User: A glutamate sits among the leucine, phenylalanine and isoleucine side chains on a helical face of YoeB, a putative bacterial mRNA interferase. How does this nanobody meet that site?

Target: MAYHLDFTDQAKEDISKHQKAGTKTVLKKMLSFFEEIIEHPYTGTGKPEPLKHNLSGLWSRRISKEHRLIYEVRDNIVYILSAYGHYL

Starting nanobody: QLQLVESGGGLVQAGGSMRLSCAASGFHSIFVMGWHRQAPGKQRELVAKIYKGLEIYDDSVKGRFTISRDNTKNTVYLQMNSLKVEDTAVYYCAALAFRGTILSLYWGQGTQVTVSS

Predicted complex (target, then binder):
Amino acid sequence: MAYHLDFTDQAKEDISKHQKAGTKTVLKKMLSFFEEIIEHPYTGTGKPEPLKHNLSGLWSRRISKEHRLIYEVRDNIVYILSAYGHYL
Amino acid sequence: QLQLVESGGGLVQAGGSMRLSCAASGFHSIFVMGWHRQAPGKQRELVAKIYKGLEIYDDSVKGRFTISRDNTKNTVYLQMNSLKVEDTAVYYCAALAFRGTILSLYWGQGTQVTVSS
């Protein structure tokens, strides 16, 4: 069953920062992650892994050394929470 | 009704060229458009995608295929040159598009490309 991505205001701002920066490798990674998550949110590239402790229930994928994609899967909706930096 | 309609497929001899088109209708905001293909008995695989001028190609088609997009017509094209028998597949148009905050993946019905020796 296909999933859908729902972007928070923070995630939209983060994506806009990457678009303005024009870093092609970051953009390619994010686009690849979006397509993968829509089809299989827990597997794929970028080392998808569950977060721990106070962030339990959230997932992370590595965009680059500096940046992570943070998301939460609820039924068939995946909430994209952050796409800039390491920390939530 | 959101719709992707492919055209341009058919039969072509190896070494030949072919151009596919995909017209998108009903979409308000298209984030990414691209092409995937599926050969008999194989998994669907990425061929090319385009995002704001950034072109991404599968290694098997680099230098032979060119993706382009006409934003005024919401149409994506795939120019296929130096075709090989291995390029035989059903080619699907794909779009990542927003409705509000929601990004979804949409597929066309596919168009057959057959490359004969």

Reply: The structures and binding outcomes here are all computer predictions, not measurements. Numbering is sequential along each chain rather than by an antibody scheme.

That glutamate, target Glu35, forms a salt bridge with binder Lys49 and also touches binder Leu96. The nanobody's CDR1 and CDR2 loops cover the helical surface around target Leu31, while CDR3 pairs backbone to backbone with the target strand running from His4 to Phe7. This starting design is the running best until another beats it.

User: I was wondering whether Tyr51Asn makes it a weaker binder.

Reply: Yes, it is predicted to be far weaker. Tyr51 in CDR2 hydrogen-bonds to target Gln19 and lies against target Leu27 and Leu31. With asparagine, no reliable bound arrangement emerges. Its short amide probably cannot both reach the glutamine and cover the leucines.

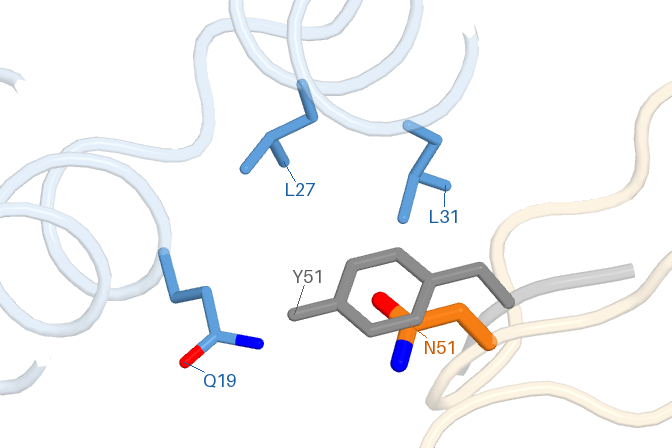
Tyr51Asn is shown with the old side chain in gray, the new one in orange, and target Gln19, Leu27 and Leu31 in blue. These views use one predicted model apiece and draw its polar contacts as dashes; the text goes by what most predictions agree on, which may be fewer bonds.

User: Can you tell me whether Val32Leu improves or worsens binding?

Reply: It worsens predicted binding. Val32 in CDR1 rests on target Leu31, whereas leucine only grazes target Glu35. The backbone hydrogen bond between binder Thr101 and target Phe7 also disappears, suggesting that the longer side chain disturbs the fit.

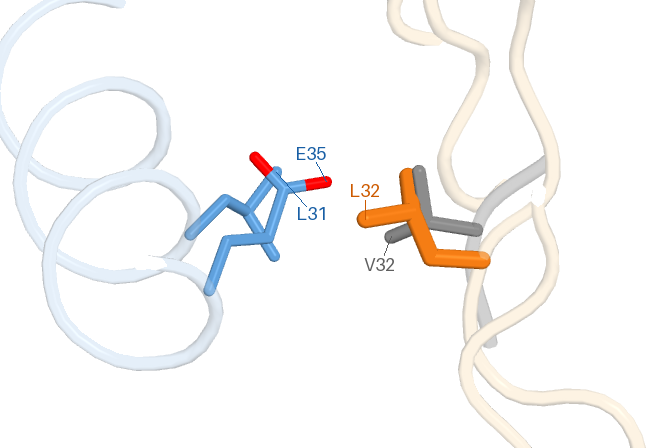
Val32Leu is shown beside target Leu31 and Glu35.

User: If we make Leu96His/Ile102Val, do we lose affinity?

Reply: Yes, predicted affinity falls sharply. In CDR3, Leu96 touches target Glu35 and Ile102 touches target Asp6. The new design cannot be placed on the target with confidence, and this pair alone cannot distinguish added polarity at one position from lost bulk at the other.

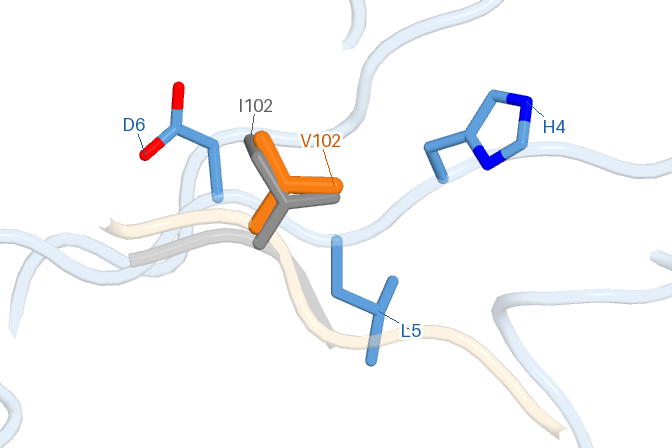
Ile102Val is shown with target His4, Leu5 and Asp6.

User: Indicate whether Tyr51Asn/Ile56Pro raises, lowers or preserves binding.

Reply: It greatly lowers computed binding, leaving no dependable complex. Besides removing the tyrosine, it replaces the CDR2 isoleucine that lies against target Lys28. Proline could distort the backbone, but Tyr51Asn is already very damaging alone, so proline's share is unknown.

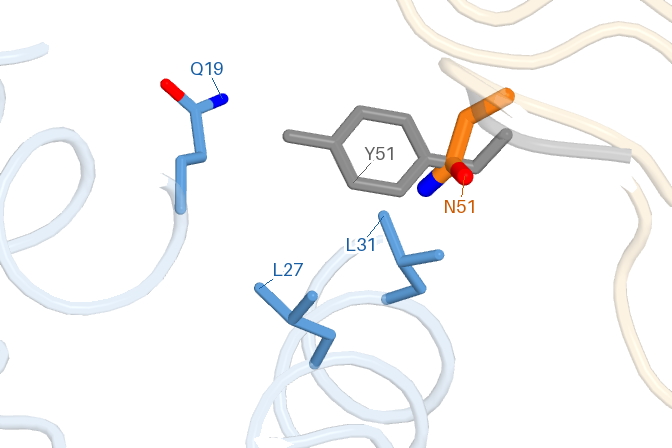
Tyr51Asn is shown near target Gln19, Leu27 and Leu31, with the variant laid onto the earlier design's pose.

User: Is Ile56Arg something I'd regret ordering, binding-wise?

Reply: Probably, since predicted binding gets much worse. Binder Ile56 offers a compact hydrocarbon surface to target Lys28. Arginine would bring a positive charge beside that lysine, so repulsion is plausible, though the modelled complex is too uncertain to show it.

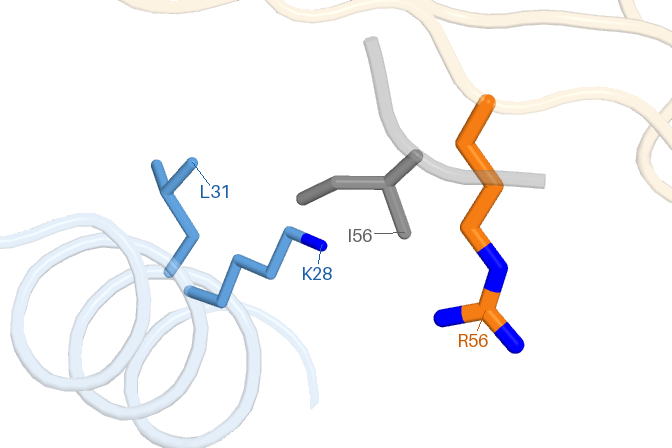
Ile56Arg is shown beside target Lys28 and Leu31.

User: Might Phe31Gly make this a weaker binder?

Reply: Yes, it is predicted to be weaker. The ring of binder Phe31, in CDR1, covers target Leu31 and Phe34. Glycine makes no lasting contact, and binder Thr101 loses its backbone bond to target Phe7. Uncovering that hydrophobic patch is the likely cost.

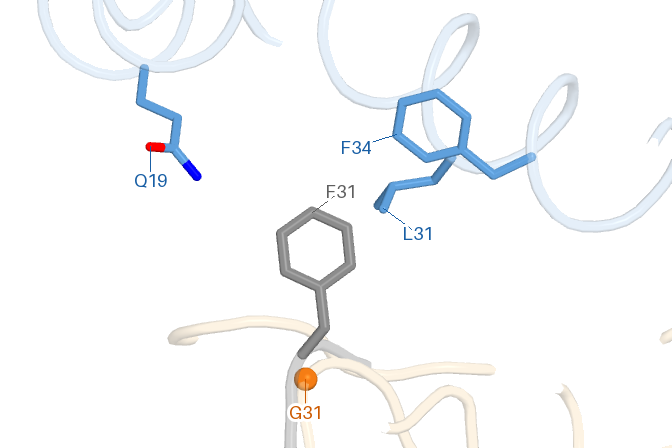
Phe31Gly is shown with target Gln19, Leu31 and Phe34.

User: Does Phe31Met/Thr101Ile improve or worsen binding?

Reply: It worsens modelled binding severely, and no convincing pose remains. Methionine replaces the ring over target Leu31 and Phe34. In CDR3, Thr101 hydrogen-bonds to target Asp6 and touches target Lys12, and isoleucine lacks its hydroxyl. Either change, or both, could be responsible.

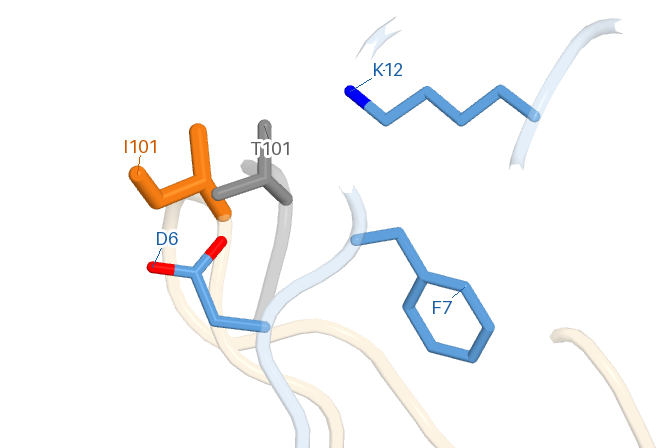
Thr101Ile is shown beside target Asp6, Phe7 and Lys12.

User: If we make Lys52Glu, do we lose affinity?

Reply: No, predicted affinity stays about the same. Lys52 in CDR2 only brushes target Gln19, while glutamate rests against it and forms a hydrogen bond. Binder Phe31 gains contact with target Ile15, but binder Leu96 and Leu105 lose theirs with target Glu35 and Ile38, respectively. These shifts may cancel, and the starting design remains the running best.

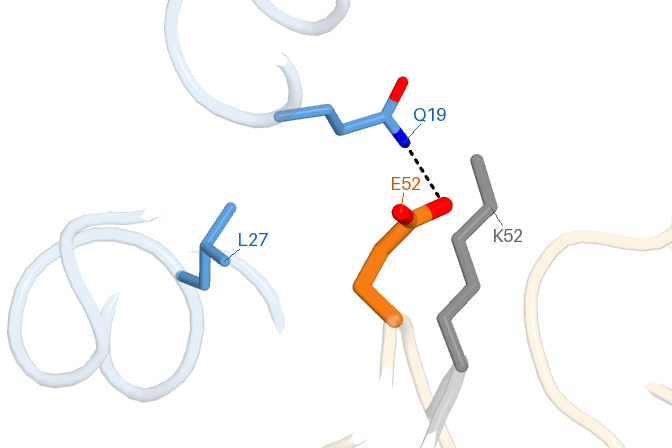
Lys52Glu is shown with target Gln19 and Leu27.

User: Does Leu105His raise, lower or preserve binding?

Reply: It lowers predicted binding steeply. Leu105 in CDR3 sits against target Ile38 and Glu39, and with histidine the nanobody has no well-defined placement. A flat, polar ring is presumably a poor partner for the target's isoleucine.

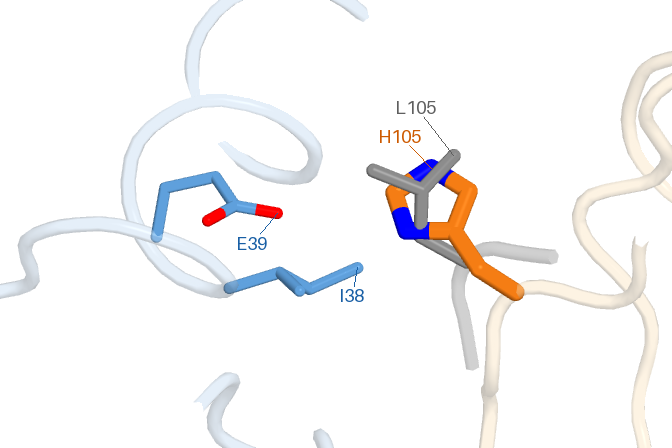
Leu105His is shown beside target Ile38 and Glu39.

User: Would I regret ordering Leu96His on its own?

Reply: Probably, as binding is expected to be far worse. Binder Leu96 lies against target Glu35, and although histidine might seem a suitable partner for glutamate, it yields no reliable complex. This change is enough to account for the Leu96His/Ile102Val result, leaving the valine's effect unknown.

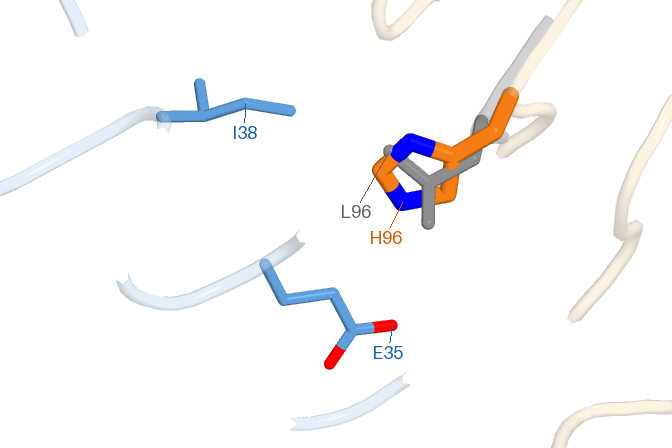
Leu96His is shown with target Glu35 and Ile38.

User: I was wondering whether Leu96Phe weakens the binder.

Reply: Yes, by a wide margin in the prediction, with no trustworthy pose. Phenylalanine keeps the position hydrophobic, so that property alone seems insufficient. The space beside target Glu35 may suit a branched side chain better than a ring.

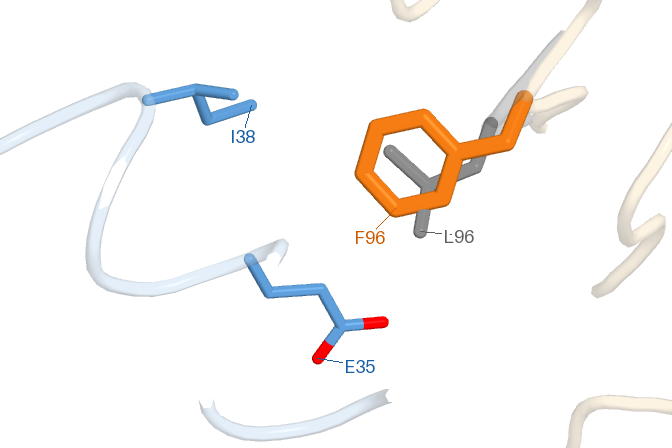
Leu96Phe is shown beside target Glu35 and Ile38.

User: Can you tell me whether Ser104Thr improves or worsens binding?

Reply: It worsens computed binding. Serine and threonine at this CDR3 position both hydrogen-bond to target His4, so the contacts do not explain the drop.

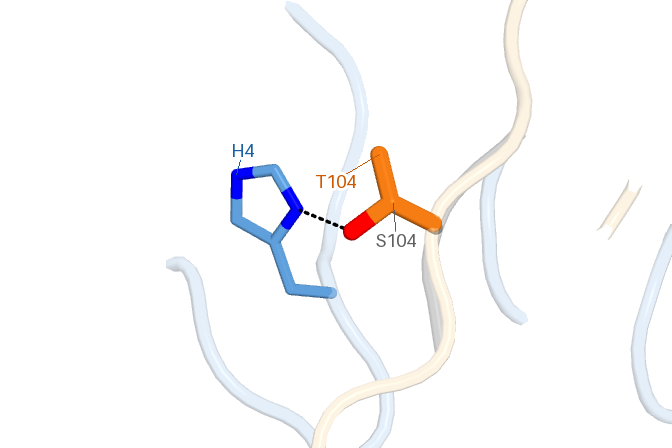
Ser104Thr is shown next to target His4.

User: If we make Ile102Tyr/Leu103Met, do we lose affinity?

Reply: No, we gain predicted affinity, and this design becomes the running best. Binder Ile102 touches only target Asp6, whereas tyrosine also reaches target His4 and Ile77. Binder Met103 keeps leucine's backbone bond to target Leu5 and its packing against target Leu5 and Phe7. The gain comes even though binder Thr101 loses its hydrogen bonds to target Asp6 and Phe7. The ring's wider coverage may explain it, but neither change is seen alone.

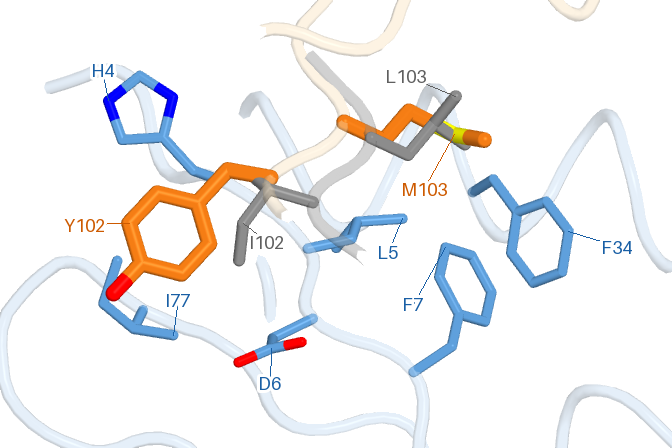
Ile102Tyr/Leu103Met is shown with target His4, Leu5, Asp6, Phe7, Phe34 and Ile77.

User: On that running best, indicate whether Ile56Val/Leu96Gln raises, lowers or preserves binding.

Reply: It lowers predicted binding drastically, and the pose becomes uncertain. Valine trims the side chain against target Lys28, while glutamine makes the one against target Glu35 polar. The other Leu96 replacements cast suspicion on glutamine, but valine may contribute.

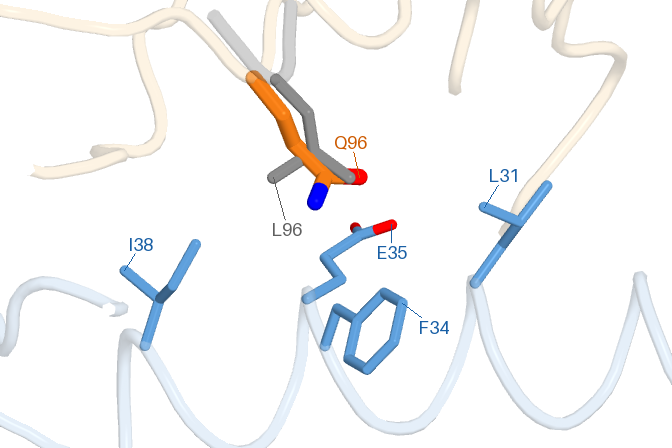
Leu96Gln is shown with target Leu31, Phe34, Glu35 and Ile38.

User: Is Lys52Asp something I'd regret ordering?

Reply: No, it improves predicted binding and joins Ile102Tyr/Leu103Met in the running best. Before this change, binder Lys52 now touches and hydrogen-bonds to target Gln19, yet aspartate makes no persistent target contact, so the contacts do not account for the gain. A negative charge might suit this lysine-rich region of the target, although glutamate's neutral result in the starting design argues against charge alone.

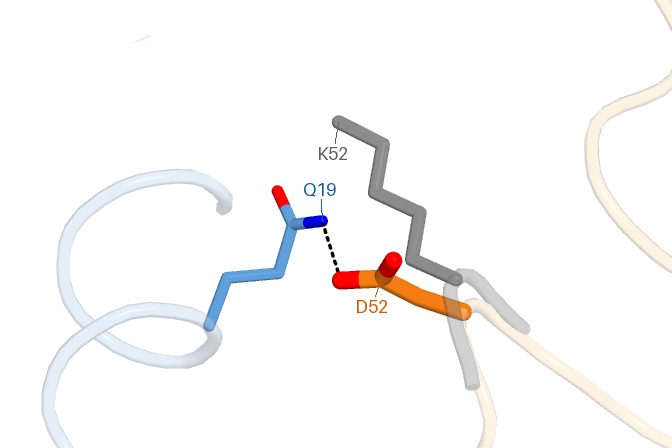
Lys52Asp is shown near target Gln19.

User: Might Leu96Tyr make that design a weaker binder?

Reply: Yes, a far weaker one in the prediction. The leucine's contact with target Glu35 gives way to a complex too uncertain to interpret. Tyrosine's hydroxyl offers no rescue, consistent with a space that accommodates rings poorly.

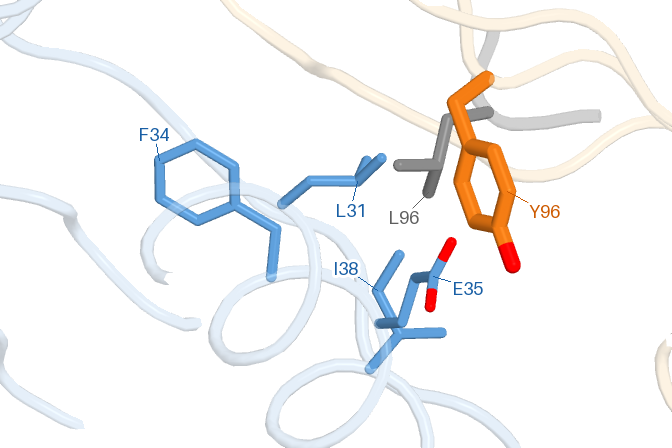
Leu96Tyr is shown beside target Leu31, Phe34, Glu35 and Ile38.

User: Does Phe98Leu improve or worsen binding?

Reply: It greatly worsens modelled binding. Phe98 in CDR3 lies against target Phe7, and with leucine no credible pose emerges. This contact probably needs the reach or flat face of an aromatic ring.

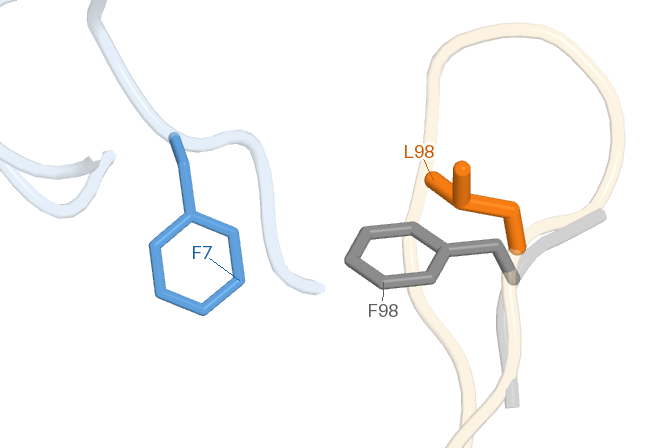
Phe98Leu is shown next to target Phe7.

User: If we make Ile56Val/Tyr102Lys, do we lose affinity?

Reply: Yes, predicted affinity falls a long way, with no clear placement on the target. Valine offers less surface to target Lys28, and lysine removes the ring spanning target His4, Asp6 and Ile77. Lysine could in principle pair with that aspartate, but no benefit shows, and the two changes cannot be separated.

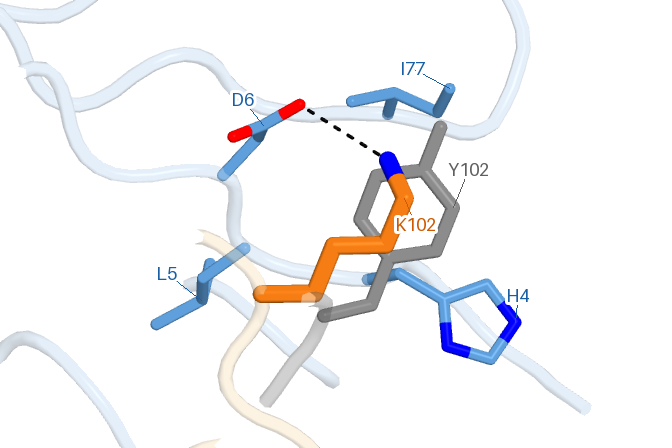
Tyr102Lys is shown with target His4, Leu5, Asp6 and Ile77.

User: Indicate whether Lys49Asn raises, lowers or preserves binding.

Reply: It raises predicted binding greatly and is carried into the running best. Lys49 in CDR2 forms the salt bridge with target Glu35, whereas asparagine only skims target Leu31 and Glu35. The binder's framework now joins in, with His36 hydrogen-bonding to target Glu35 and Leu46 resting on target Lys28. Binder Ile56 gains contact with target Leu27, while binder Leu54 leaves target Lys24 and Leu27. The shorter side chain may let the nanobody settle into a fit worth more than the salt bridge.

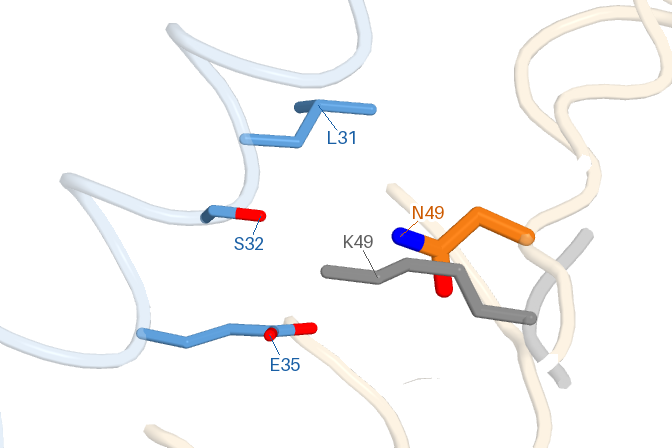
Lys49Asn is shown beside target Leu31, Ser32 and Glu35.

User: Which design is best overall, and what does this target want from a binder?

Reply: The best carries Lys49Asn/Lys52Asp/Ile102Tyr/Leu103Met. It is predicted to bind far better than the start, with a confidently modelled interface.

Final nanobody: QLQLVESGGGLVQAGGSMRLSCAASGFHSIFVMGWHRQAPGKQRELVANIYDGLEIYDDSVKGRFTISRDNTKNTVYLQMNSLKVEDTAVYYCAALAFRGTYMSLYWGQGTQVTVSS

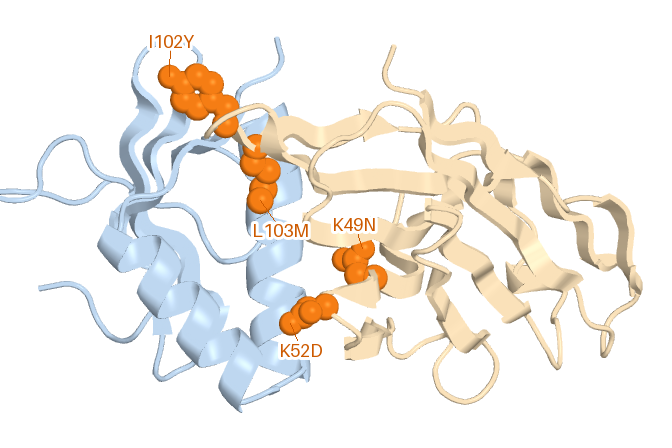
The whole final complex is shown with the target in pale blue, the binder in pale orange, and side chains that differ from the start as orange spheres.

On the target's helices, the predictions favor aromatic rings at binder Phe31 and Tyr51 and a small branched Val32, together covering target Leu27, Leu31 and Phe34. They favor aliphatic side chains at binder Ile56, Leu96 and Leu105, against target Lys28, Glu35 and Ile38, respectively.

Along the target's strand, they favor backbone pairing between a hydrophobic binder residue 103 and target Leu5, an aromatic Phe98 against target Phe7, and a small Ser104 beside target His4. Binder Tyr102 and Met103 are supported as a pair.

Among polar positions, they prefer asparagine to lysine at binder position 49, with binder His36 engaging target Glu35, and aspartate at position 52, which does hydrogen-bond to target Gln19 in the final model. That model also has a salt bridge from binder Asp58 to target Lys28 and a hydrogen bond from binder Trp107 to target Glu39, though no change tests either.

In the binder, the predictions argue against removing the aromatic contacts, putting a ring at position 96, enlarging Val32 or Ser104, or introducing arginine at 56 or histidine at 105. Overall, they appear to favor closely fitting side chains over any single salt bridge or hydrogen bond.